Antibody Fv variants against a Rhodococcus sigma factor 70 region 4 protein

Target, the RNA polymerase sigma factor 70 region 4 type 2 domain-containing protein from Rhodococcus (possibly a single domain of it): MQVDSCRSAVLEAVEALPALERETLALVFYRGMSCDEVAATMKTTVDVVRDRLHVGARTLLAGVGGRL

Starting Fv, with its heavy chain (HC) and light chain (LC) each numbered sequentially: VH: QVQLVQSGAEVKKPGSSVKVSCKASGGSSSGYATSWVRQAPGQGLEWMGWIIPLLDVENYAQKFQGRVIITADESSNTAYMELNSLKSEDTAVYYCAKGRVRLSVTGGFLFSEPASIWGQGTMVTVSS VL: DIVLTQTPLSLPVSLGDQASISCRSSQSLLDRNGNNNLHWYLQKPGQSPKLLIYKVSNRFSGVPDRFSGSGSGTDFTLKISRVEAEDLGVYFCSQNLFLFRFTFGAGTKLELK

Computed backbone of the complex, before any changes:
Amino acid sequence: MQVDSCRSAVLEAVEALPALERETLALVFYRGMSCDEVAATMKTTVDVVRDRLHVGARTLLAGVGGRL
Amino acid sequence: QVQLVQSGAEVKKPGSSVKVSCKASGGSSSGYATSWVRQAPGQGLEWMGWIIPLLDVENYAQKFQGRVIITADESSNTAYMELNSLKSEDTAVYYCAKGRVRLSVTGGFLFSEPASIWGQGTMVTVSS
Amino acid sequence: DIVLTQTPLSLPVSLGDQASISCRSSQSLLDRNGNNNLHWYLQKPGQSPKLLIYKVSNRFSGVPDRFSGSGSGTDFTLKISRVEAEDLGVYFCSQNLFLFRFTFGAGTKLELK
Repeated sequence: MQVDSCRSAVLEAVEALPALERETLALVFYRGMSCDEVAATMKTTVDVVRDRLHVGARTLLAGVGGRL
Repeated sequence: QVQLVQSGAEVKKPGSSVKVSCKASGGSSSGYATSWVRQAPGQGLEWMGWIIPLLDVENYAQKFQGRVIITADESSNTAYMELNSLKSEDTAVYYCAKGRVRLSVTGGFLFSEPASIWGQGTMVTVSS
Repeated sequence: DIVLTQTPLSLPVSLGDQASISCRSSQSLLDRNGNNNLHWYLQKPGQSPKLLIYKVSNRFSGVPDRFSGSGSGTDFTLKISRVEAEDLGVYFCSQNLFLFRFTFGAGTKLELK
């Protein structure tokens, strides 16, 4: 297992995320907020929240191991 | 408290397909990975794949790649597993199970908590 | 895929015995937060699997303290200090490192002598 290599790639991917995508991921997956709550907090729509989640998560997942 | 209820038992012929449903109730299951795990009679547990509907991503065990399709309908809070080209060896109980997806404290990676919510299982029998 | 090897596959006991089950991983289960992503499930006859222990040593809600887990890296152990009738069934170790492909050990059947 290339743990150190995977860790380095993940750290770089998170740092490269745009701020809105990073914040959205944190509110949902670290803070446990619903998409409705995040939309209200970030003063946007649920559709925009979902789009930010999709972009952010796919970037993080693509940065680790080349697979899901 | 989230509960998972699966569709009823199925009897299928070889070469056909089966689609098993898994409906979540009693709370939000947003932010969960839903896995499908099967167990042939007298055998162990075999992971088939997972879906994270909120992220629109899925992953499959290599053994099932190309034969299994895992989907979710967020409006009905229901996940589905479809297994194609059934063989007698596919006779098993099929479980859905949910684990919460989390982001590390550092924001460095996504991970799943181990599945703590399990459906009751769906028996699928494949026979001529 | 990460292979999990459980021993023994069958463990006959008397009620009140101590029981010990081993799980060995083909590669380290340590993540970047310092957690080993090895978990234990119990499946009683006719039931769905139930989570017992997560991240090596953490008892899931409602799990009695006679269950304990230990280990790191590739070698892990589940212990039951005094086996009760309700503990009989099949124990599986499981890993879910990095949202990759999850795997299970083959199971250890805890049964009466």

All structures and binding effects described here were computed, and none was measured experimentally.

Variant 1. The first edits were HC L103I and LC L99F. In CDR-H3, L103 lay against target L25, A26 and F29 and shared a backbone hydrogen bond with F29, while L99 in CDR-L3 had no stable contact. Recognition of the target was predicted to continue essentially unaltered, and the starting Fv remained the working design. HC I103 traded A26 for Y30 and lost the hydrogen bond, and LC F99 only grazed target L68. Isoleucine probably preserved enough nonpolar contact.

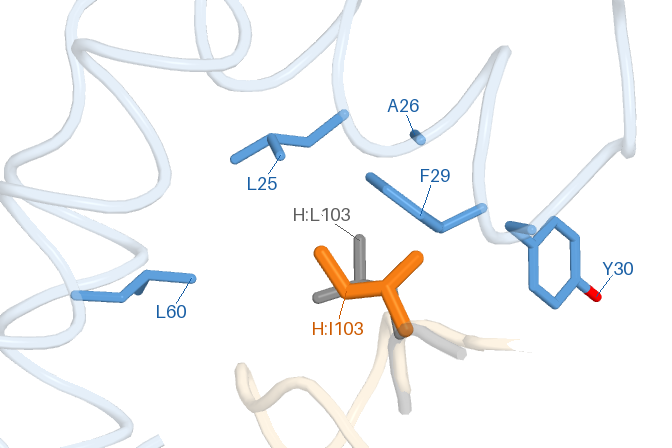
HC L103I beside target L25, A26, F29 and Y30, with the old side chain gray, the new one orange and target residues blue. Here and below, any dashes link polar atoms that lie close in one sampled model; only those that persist from model to model count as bonds in the text.

Variant 2. LC F98Y and F100E were made together in CDR-L3, where F98 had no stable contact and F100 brushed target L68. Checked in silico, the pair looked like an upgrade and entered the working design. The binder shifted on the target, but neither new residue made a lasting contact, so the contacts did not explain the gain.

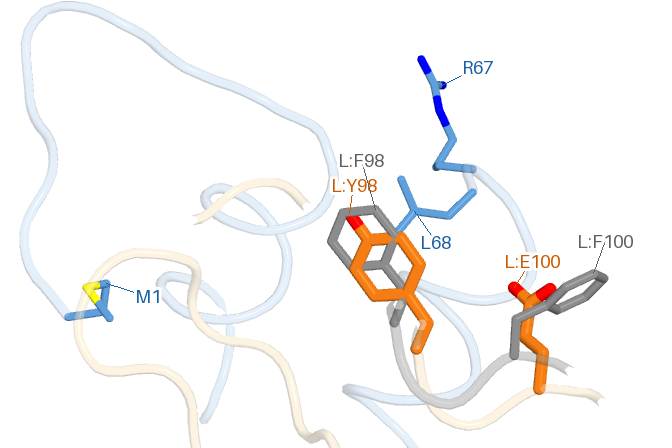
LC F98Y and F100E with target M1, R67 and L68.

Variant 3. LC L99F was tried alone, at a position still without a steady partner. With it in place, the binder was predicted to roughly match the working design, which was kept. LC F99 found no partner either. The pose shifted, separating HC L54 from target F29 and HC V105 from target Y30, with little apparent cost.

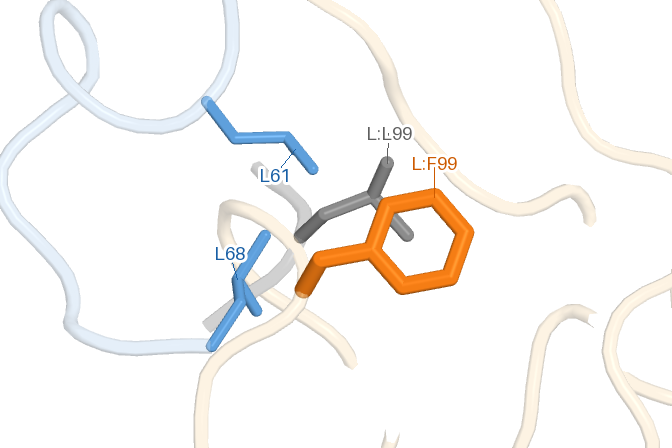
LC L99F with target L61 and L68.

Variant 4. HC V101W and S104F enlarged two CDR-H3 residues. V101 had rested on target F29, and S104 had no regular contact. With the working design as the baseline, the pair sharply lowered predicted affinity and was discarded. The complex could not be modelled reliably. One or both rings may have crowded the loop.

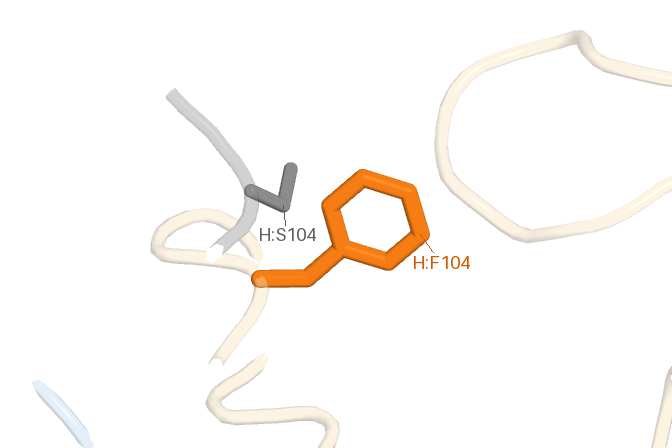
HC S104F, with the variant laid onto the earlier design's pose and no target residue close enough to be drawn.

Variant 5. HC L103N replaced the leucine that touched target A26 and F29 and hydrogen-bonded to the F29 backbone. The modelled complex seemed far more loosely bound, and leucine was retained. No dependable pose emerged. Asparagine is close to leucine in size but polar, so this result, alongside the tolerated isoleucine of variant 1, suggested a need for a hydrophobic side chain.

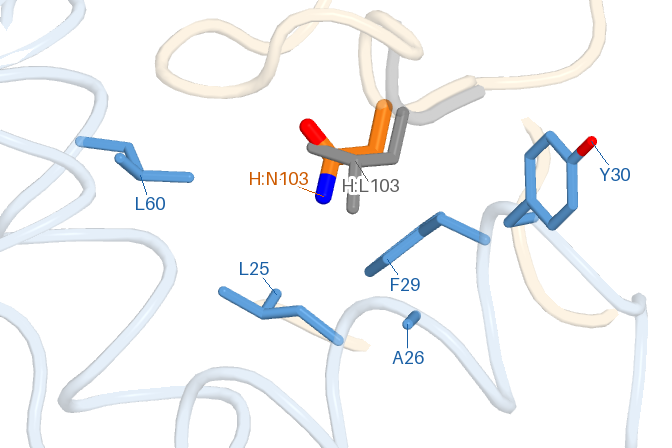
HC L103N with target L25, A26, F29 and Y30.

Variant 6. HC L55W was combined with LC R32G. In CDR-H2, L55 sat among target F29, L53 and A57, with a backbone hydrogen bond to R58, while R32 in CDR-L1 leaned on target V10. Recognition was predicted to deteriorate, and neither edit was kept. The binder's placement was uncertain. Tryptophan may have been too large, or glycine may have removed useful contact.

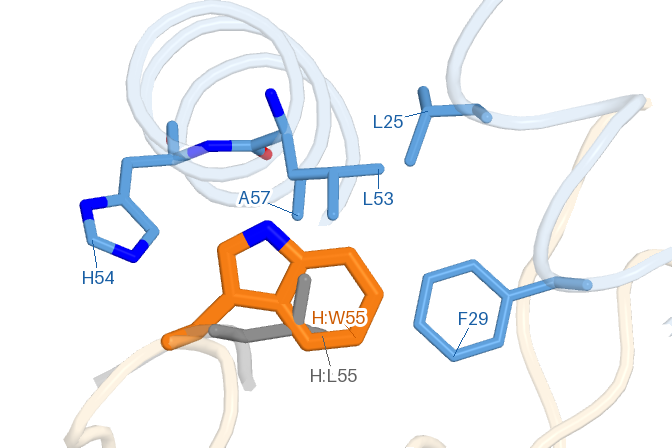
HC L55W laid onto the earlier design's pose, with target F29, L53, H54 and A57.

Variant 7. HC L54E was paired with HC R102K. L54 in CDR-H2 contacted target F29 and L53 and made a backbone hydrogen bond to H54, while R102 in CDR-H3 hydrogen-bonded to the F29 backbone. In silico this looked like a downgrade, and it was set aside. No trustworthy pose was found. A carboxylate against nonpolar residues was a plausible cause, although lysine may also have failed to replace the arginine's bond.

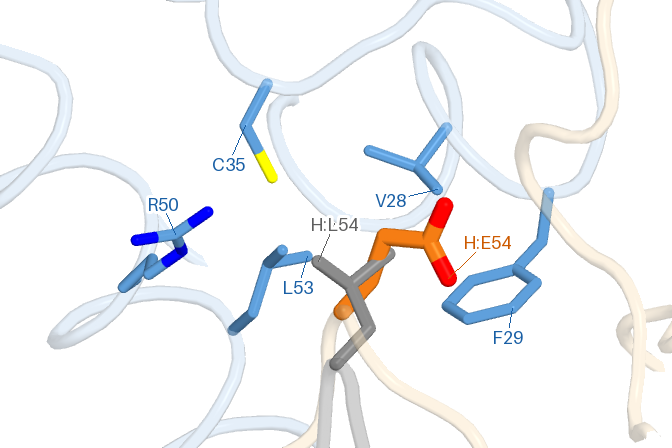
HC L54E with target F29, C35, R50 and L53.

Variant 8. HC G108F and LC R32L came next. G108 in CDR-H3 only skirted target V14 and L60, and LC R32 touched target V10. With both in place, the binder was predicted to outperform the working design and replaced it. In a shifted pose, HC F108 met target V10 and V14, LC L32 met R7 and V10, and LC Y98 reached V64. The ring probably covered exposed nonpolar surface, and leucine removed a positive charge near target R7, but the two effects were not separated.

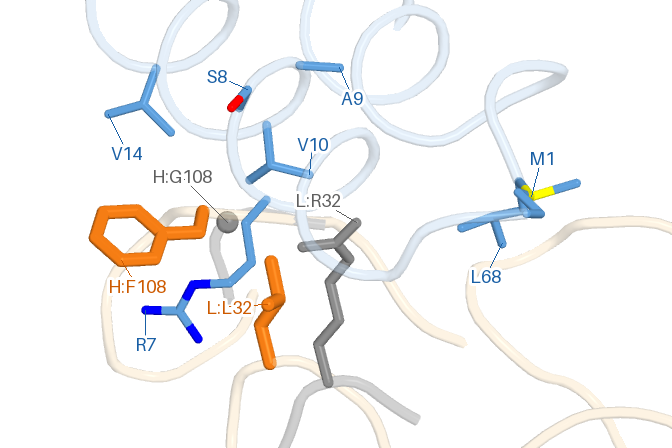
HC G108F and LC R32L with target R7, V10 and V14.

Variant 9. HC V105L lengthened a CDR-H3 residue that had only marginal contact with target Y30. Against the working design, it raised predicted affinity and was carried forward. HC L105 now rested on Y30, as did HC L103, and HC D56 formed a salt bridge with target R58. HC F108 exchanged target V10 for L17, and HC L103 left L25. The longer side chain probably reached the tyrosine ring more easily.

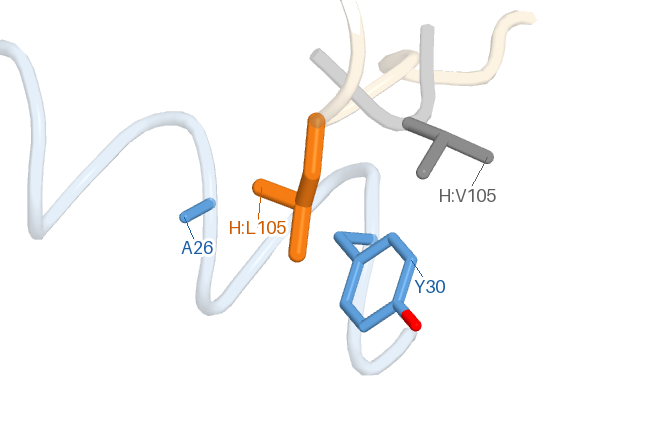
HC V105L with target A26 and Y30.

Variant 10. LC Y98I replaced a tyrosine that by then lay against target C6 and V64. The modelled complex seemed more loosely bound, so tyrosine stayed. LC I98 merely brushed target L68, and LC E100 lost its contact with V64 and its hydrogen bond to the G65 backbone. The shorter, branched side chain apparently could not span the same gap.

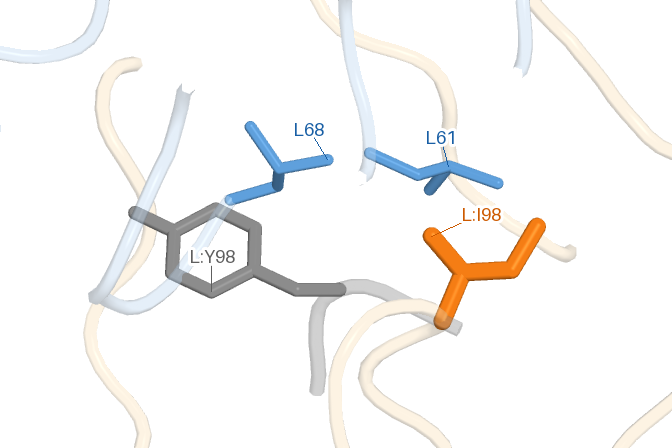
LC Y98I with target L61 and L68, with the old binder laid onto the new pose.

Variant 11. HC V101W was combined with HC R102I. V101 rested on target F29, and R102 lightly touched F29 and Y30. Recognition was predicted to deteriorate greatly, and the pair was dropped. No reliable complex was obtained. The tryptophan shared with variant 4 pointed to limited room at HC 101, though it was never tested alone.

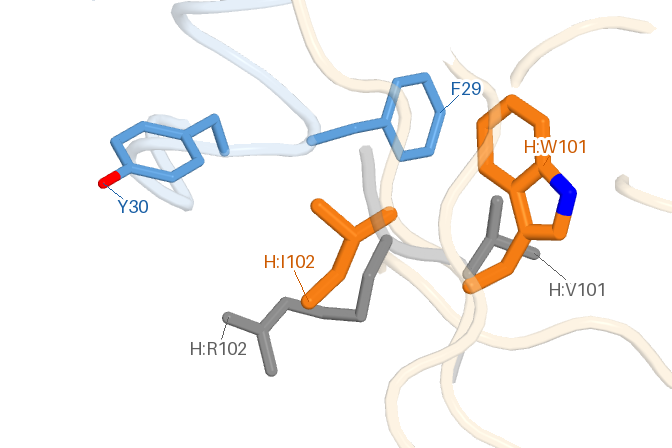
HC V101W and R102I laid onto the earlier design's pose, with target F29 and Y30.

Variant 12. HC G31R added a long side chain in CDR-H1, where glycine had scarcely reached target F29. Checked computationally, it looked like a large upgrade and joined the working design. HC R31 hydrogen-bonded to the backbone of target V28 and M33. CDR-H2 also rearranged: HC L54 let go of target F29 and H54, while the HC backbone bonded to target R50 through P53 and to H54 through L55 and D56. The guanidinium group probably anchored the binder on carbonyls exposed where a target helix turned into a loop.

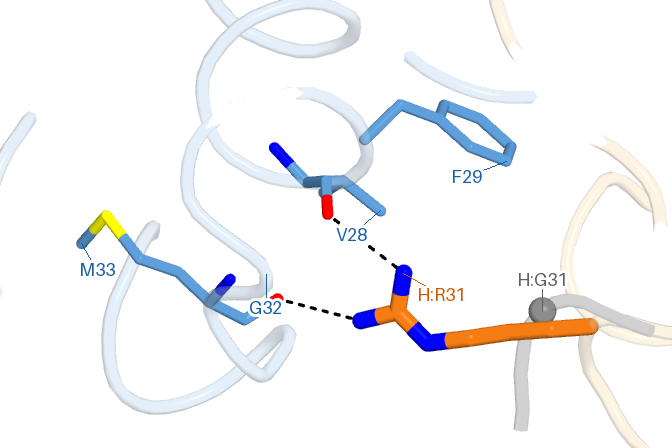
HC G31R with target V28, F29, G32 and M33.

Variant 13. HC L110M altered a CDR-H3 leucine nestled among target F29, A57, L60 and L61. With methionine in place, the binder was predicted to underperform the working design, which was retained. HC M110 kept only A57 and L60. As the pose moved, HC R31 lost its bond to target M33, and HC F108 lost R22 and L25. Leucine's forked tip probably filled this site better than an unbranched chain.

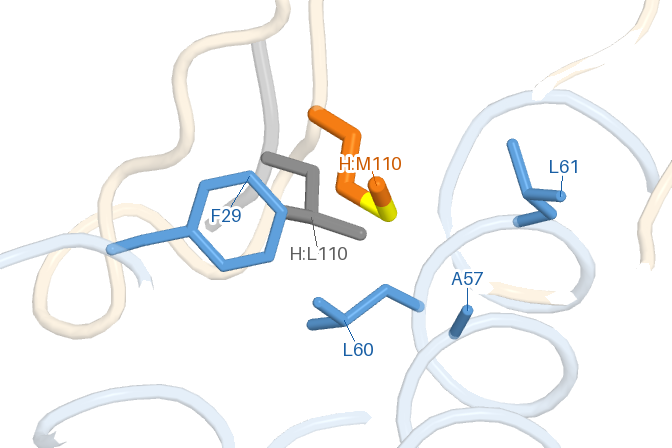
HC L110M with target F29, A57, L60 and L61.

Variant 14. HC L54E was joined by HC L55F. L54 touched target L53, while L55 contacted F29, L53 and A57 and made a backbone hydrogen bond to H54. Relative to the working design, the pair greatly lowered predicted affinity and was not kept. HC F55 preserved the leucine's contacts, but HC E54 only skimmed target C35, R50 and L53. The pose shifted, and HC P53 lost its bond to R50. As in variant 7, glutamate seemed ill suited to this nonpolar spot, though the added ring may have contributed.

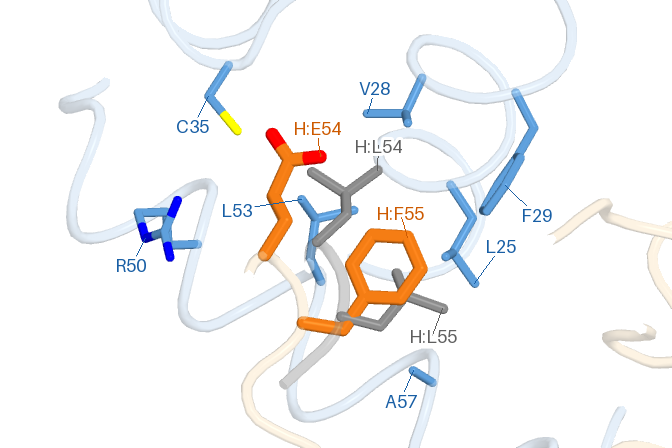
HC L54E and L55F with target F29, C35, R50, L53 and A57.

Variant 15. HC D56I was made with HC L110I. D56 in CDR-H2 had a backbone hydrogen bond to target H54, and L110 contacted F29, A57, L60 and L61. The modelled complex seemed much more loosely bound, and both edits were discarded. HC I56 kept the backbone bond, but HC I110 had no stable contact, and HC R31 lost its bonds to target V28 and M33. Together with variant 13, this suggested that HC 110 required leucine's particular shape, although a cost from D56I could not be excluded.

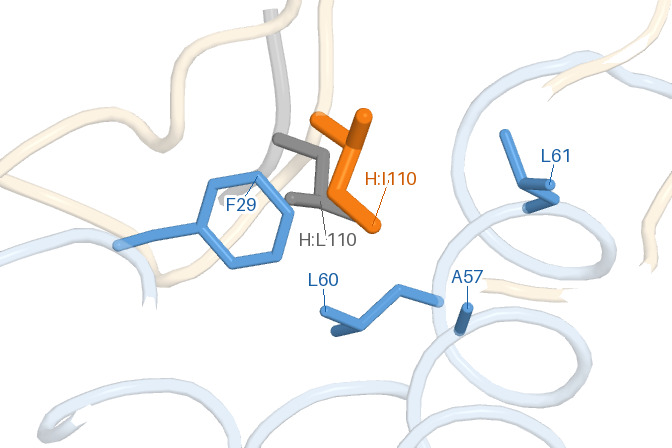
HC L110I with target F29, A57, L60 and L61.

Variant 16. HC F109W was paired with LC Y98P. F109 in CDR-H3 touched target V10, and LC Y98 touched C6 and V10. Recognition was predicted to deteriorate markedly, and the working design was left unchanged. HC W109 still met V10, but LC P98 had no steady contact, HC L110 lost target L61, and LC L32 lost L11. Removal of the tyrosine ring was the likelier cause, consistent with variant 10, and proline may also have distorted CDR-L3.

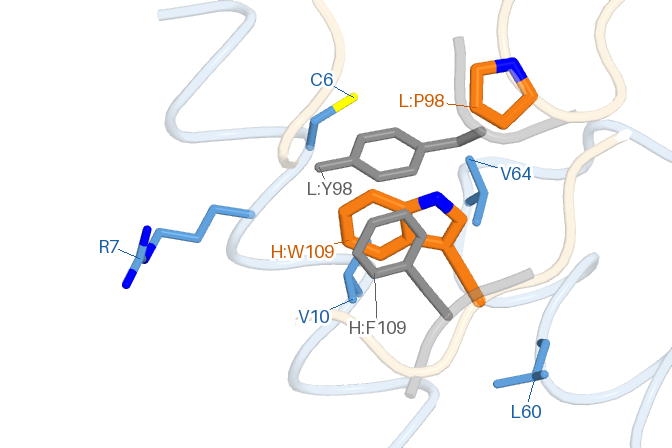
HC F109W and LC Y98P with target C6, R7, V10 and V64.

The best design was variant 12, which carried HC G31R, V105L and G108F and LC R32L, F98Y and F100E. It had a confidently modelled interface and was predicted to bind far better than the starting Fv.

Final sequence: VH: QVQLVQSGAEVKKPGSSVKVSCKASGGSSSRYATSWVRQAPGQGLEWMGWIIPLLDVENYAQKFQGRVIITADESSNTAYMELNSLKSEDTAVYYCAKGRVRLSLTGFFLFSEPASIWGQGTMVTVSS VL: DIVLTQTPLSLPVSLGDQASISCRSSQSLLDLNGNNNLHWYLQKPGQSPKLLIYKVSNRFSGVPDRFSGSGSGTDFTLKISRVEAEDLGVYFCSQNLYLERFTFGAGTKLELK

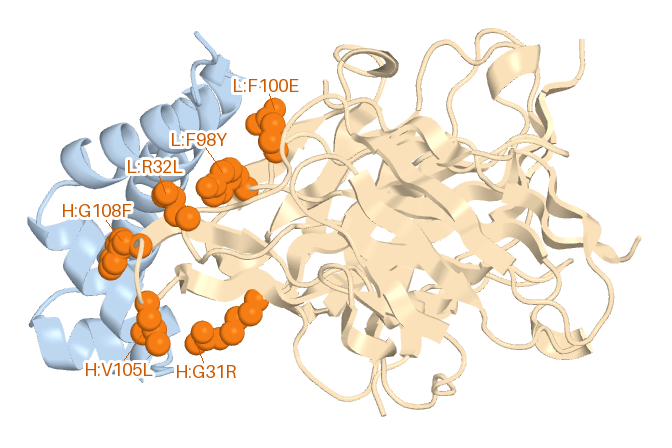
The whole final complex, with the target pale blue, the binder pale orange and side chains that differ from the start shown as orange spheres.

Overall, the predictions favored closely fitted hydrophobic side chains on the target's helices, bordered by hydrogen bonds to its backbone. Around target F29, Y30 and L53 to L61, they favored leucine at HC 54, 55, 103, 105 and 110 and valine at HC 101. The surface from target C6 to A26 was best served by aromatic rings at HC 108 and LC 98, alongside HC F109 and LC L32. At the edge, arginine at HC 31 gave the largest predicted gain by reaching the backbone of target V28 and M33, while framework residue HC E74 paired with target R50. The predictions disfavored asparagine at HC 103, methionine at HC 110 and loss of the ring at LC 98. On the evidence of paired edits only, they also argued against glutamate at HC 54, isoleucine at HC 110 and bulky aromatics at HC 55 and 101.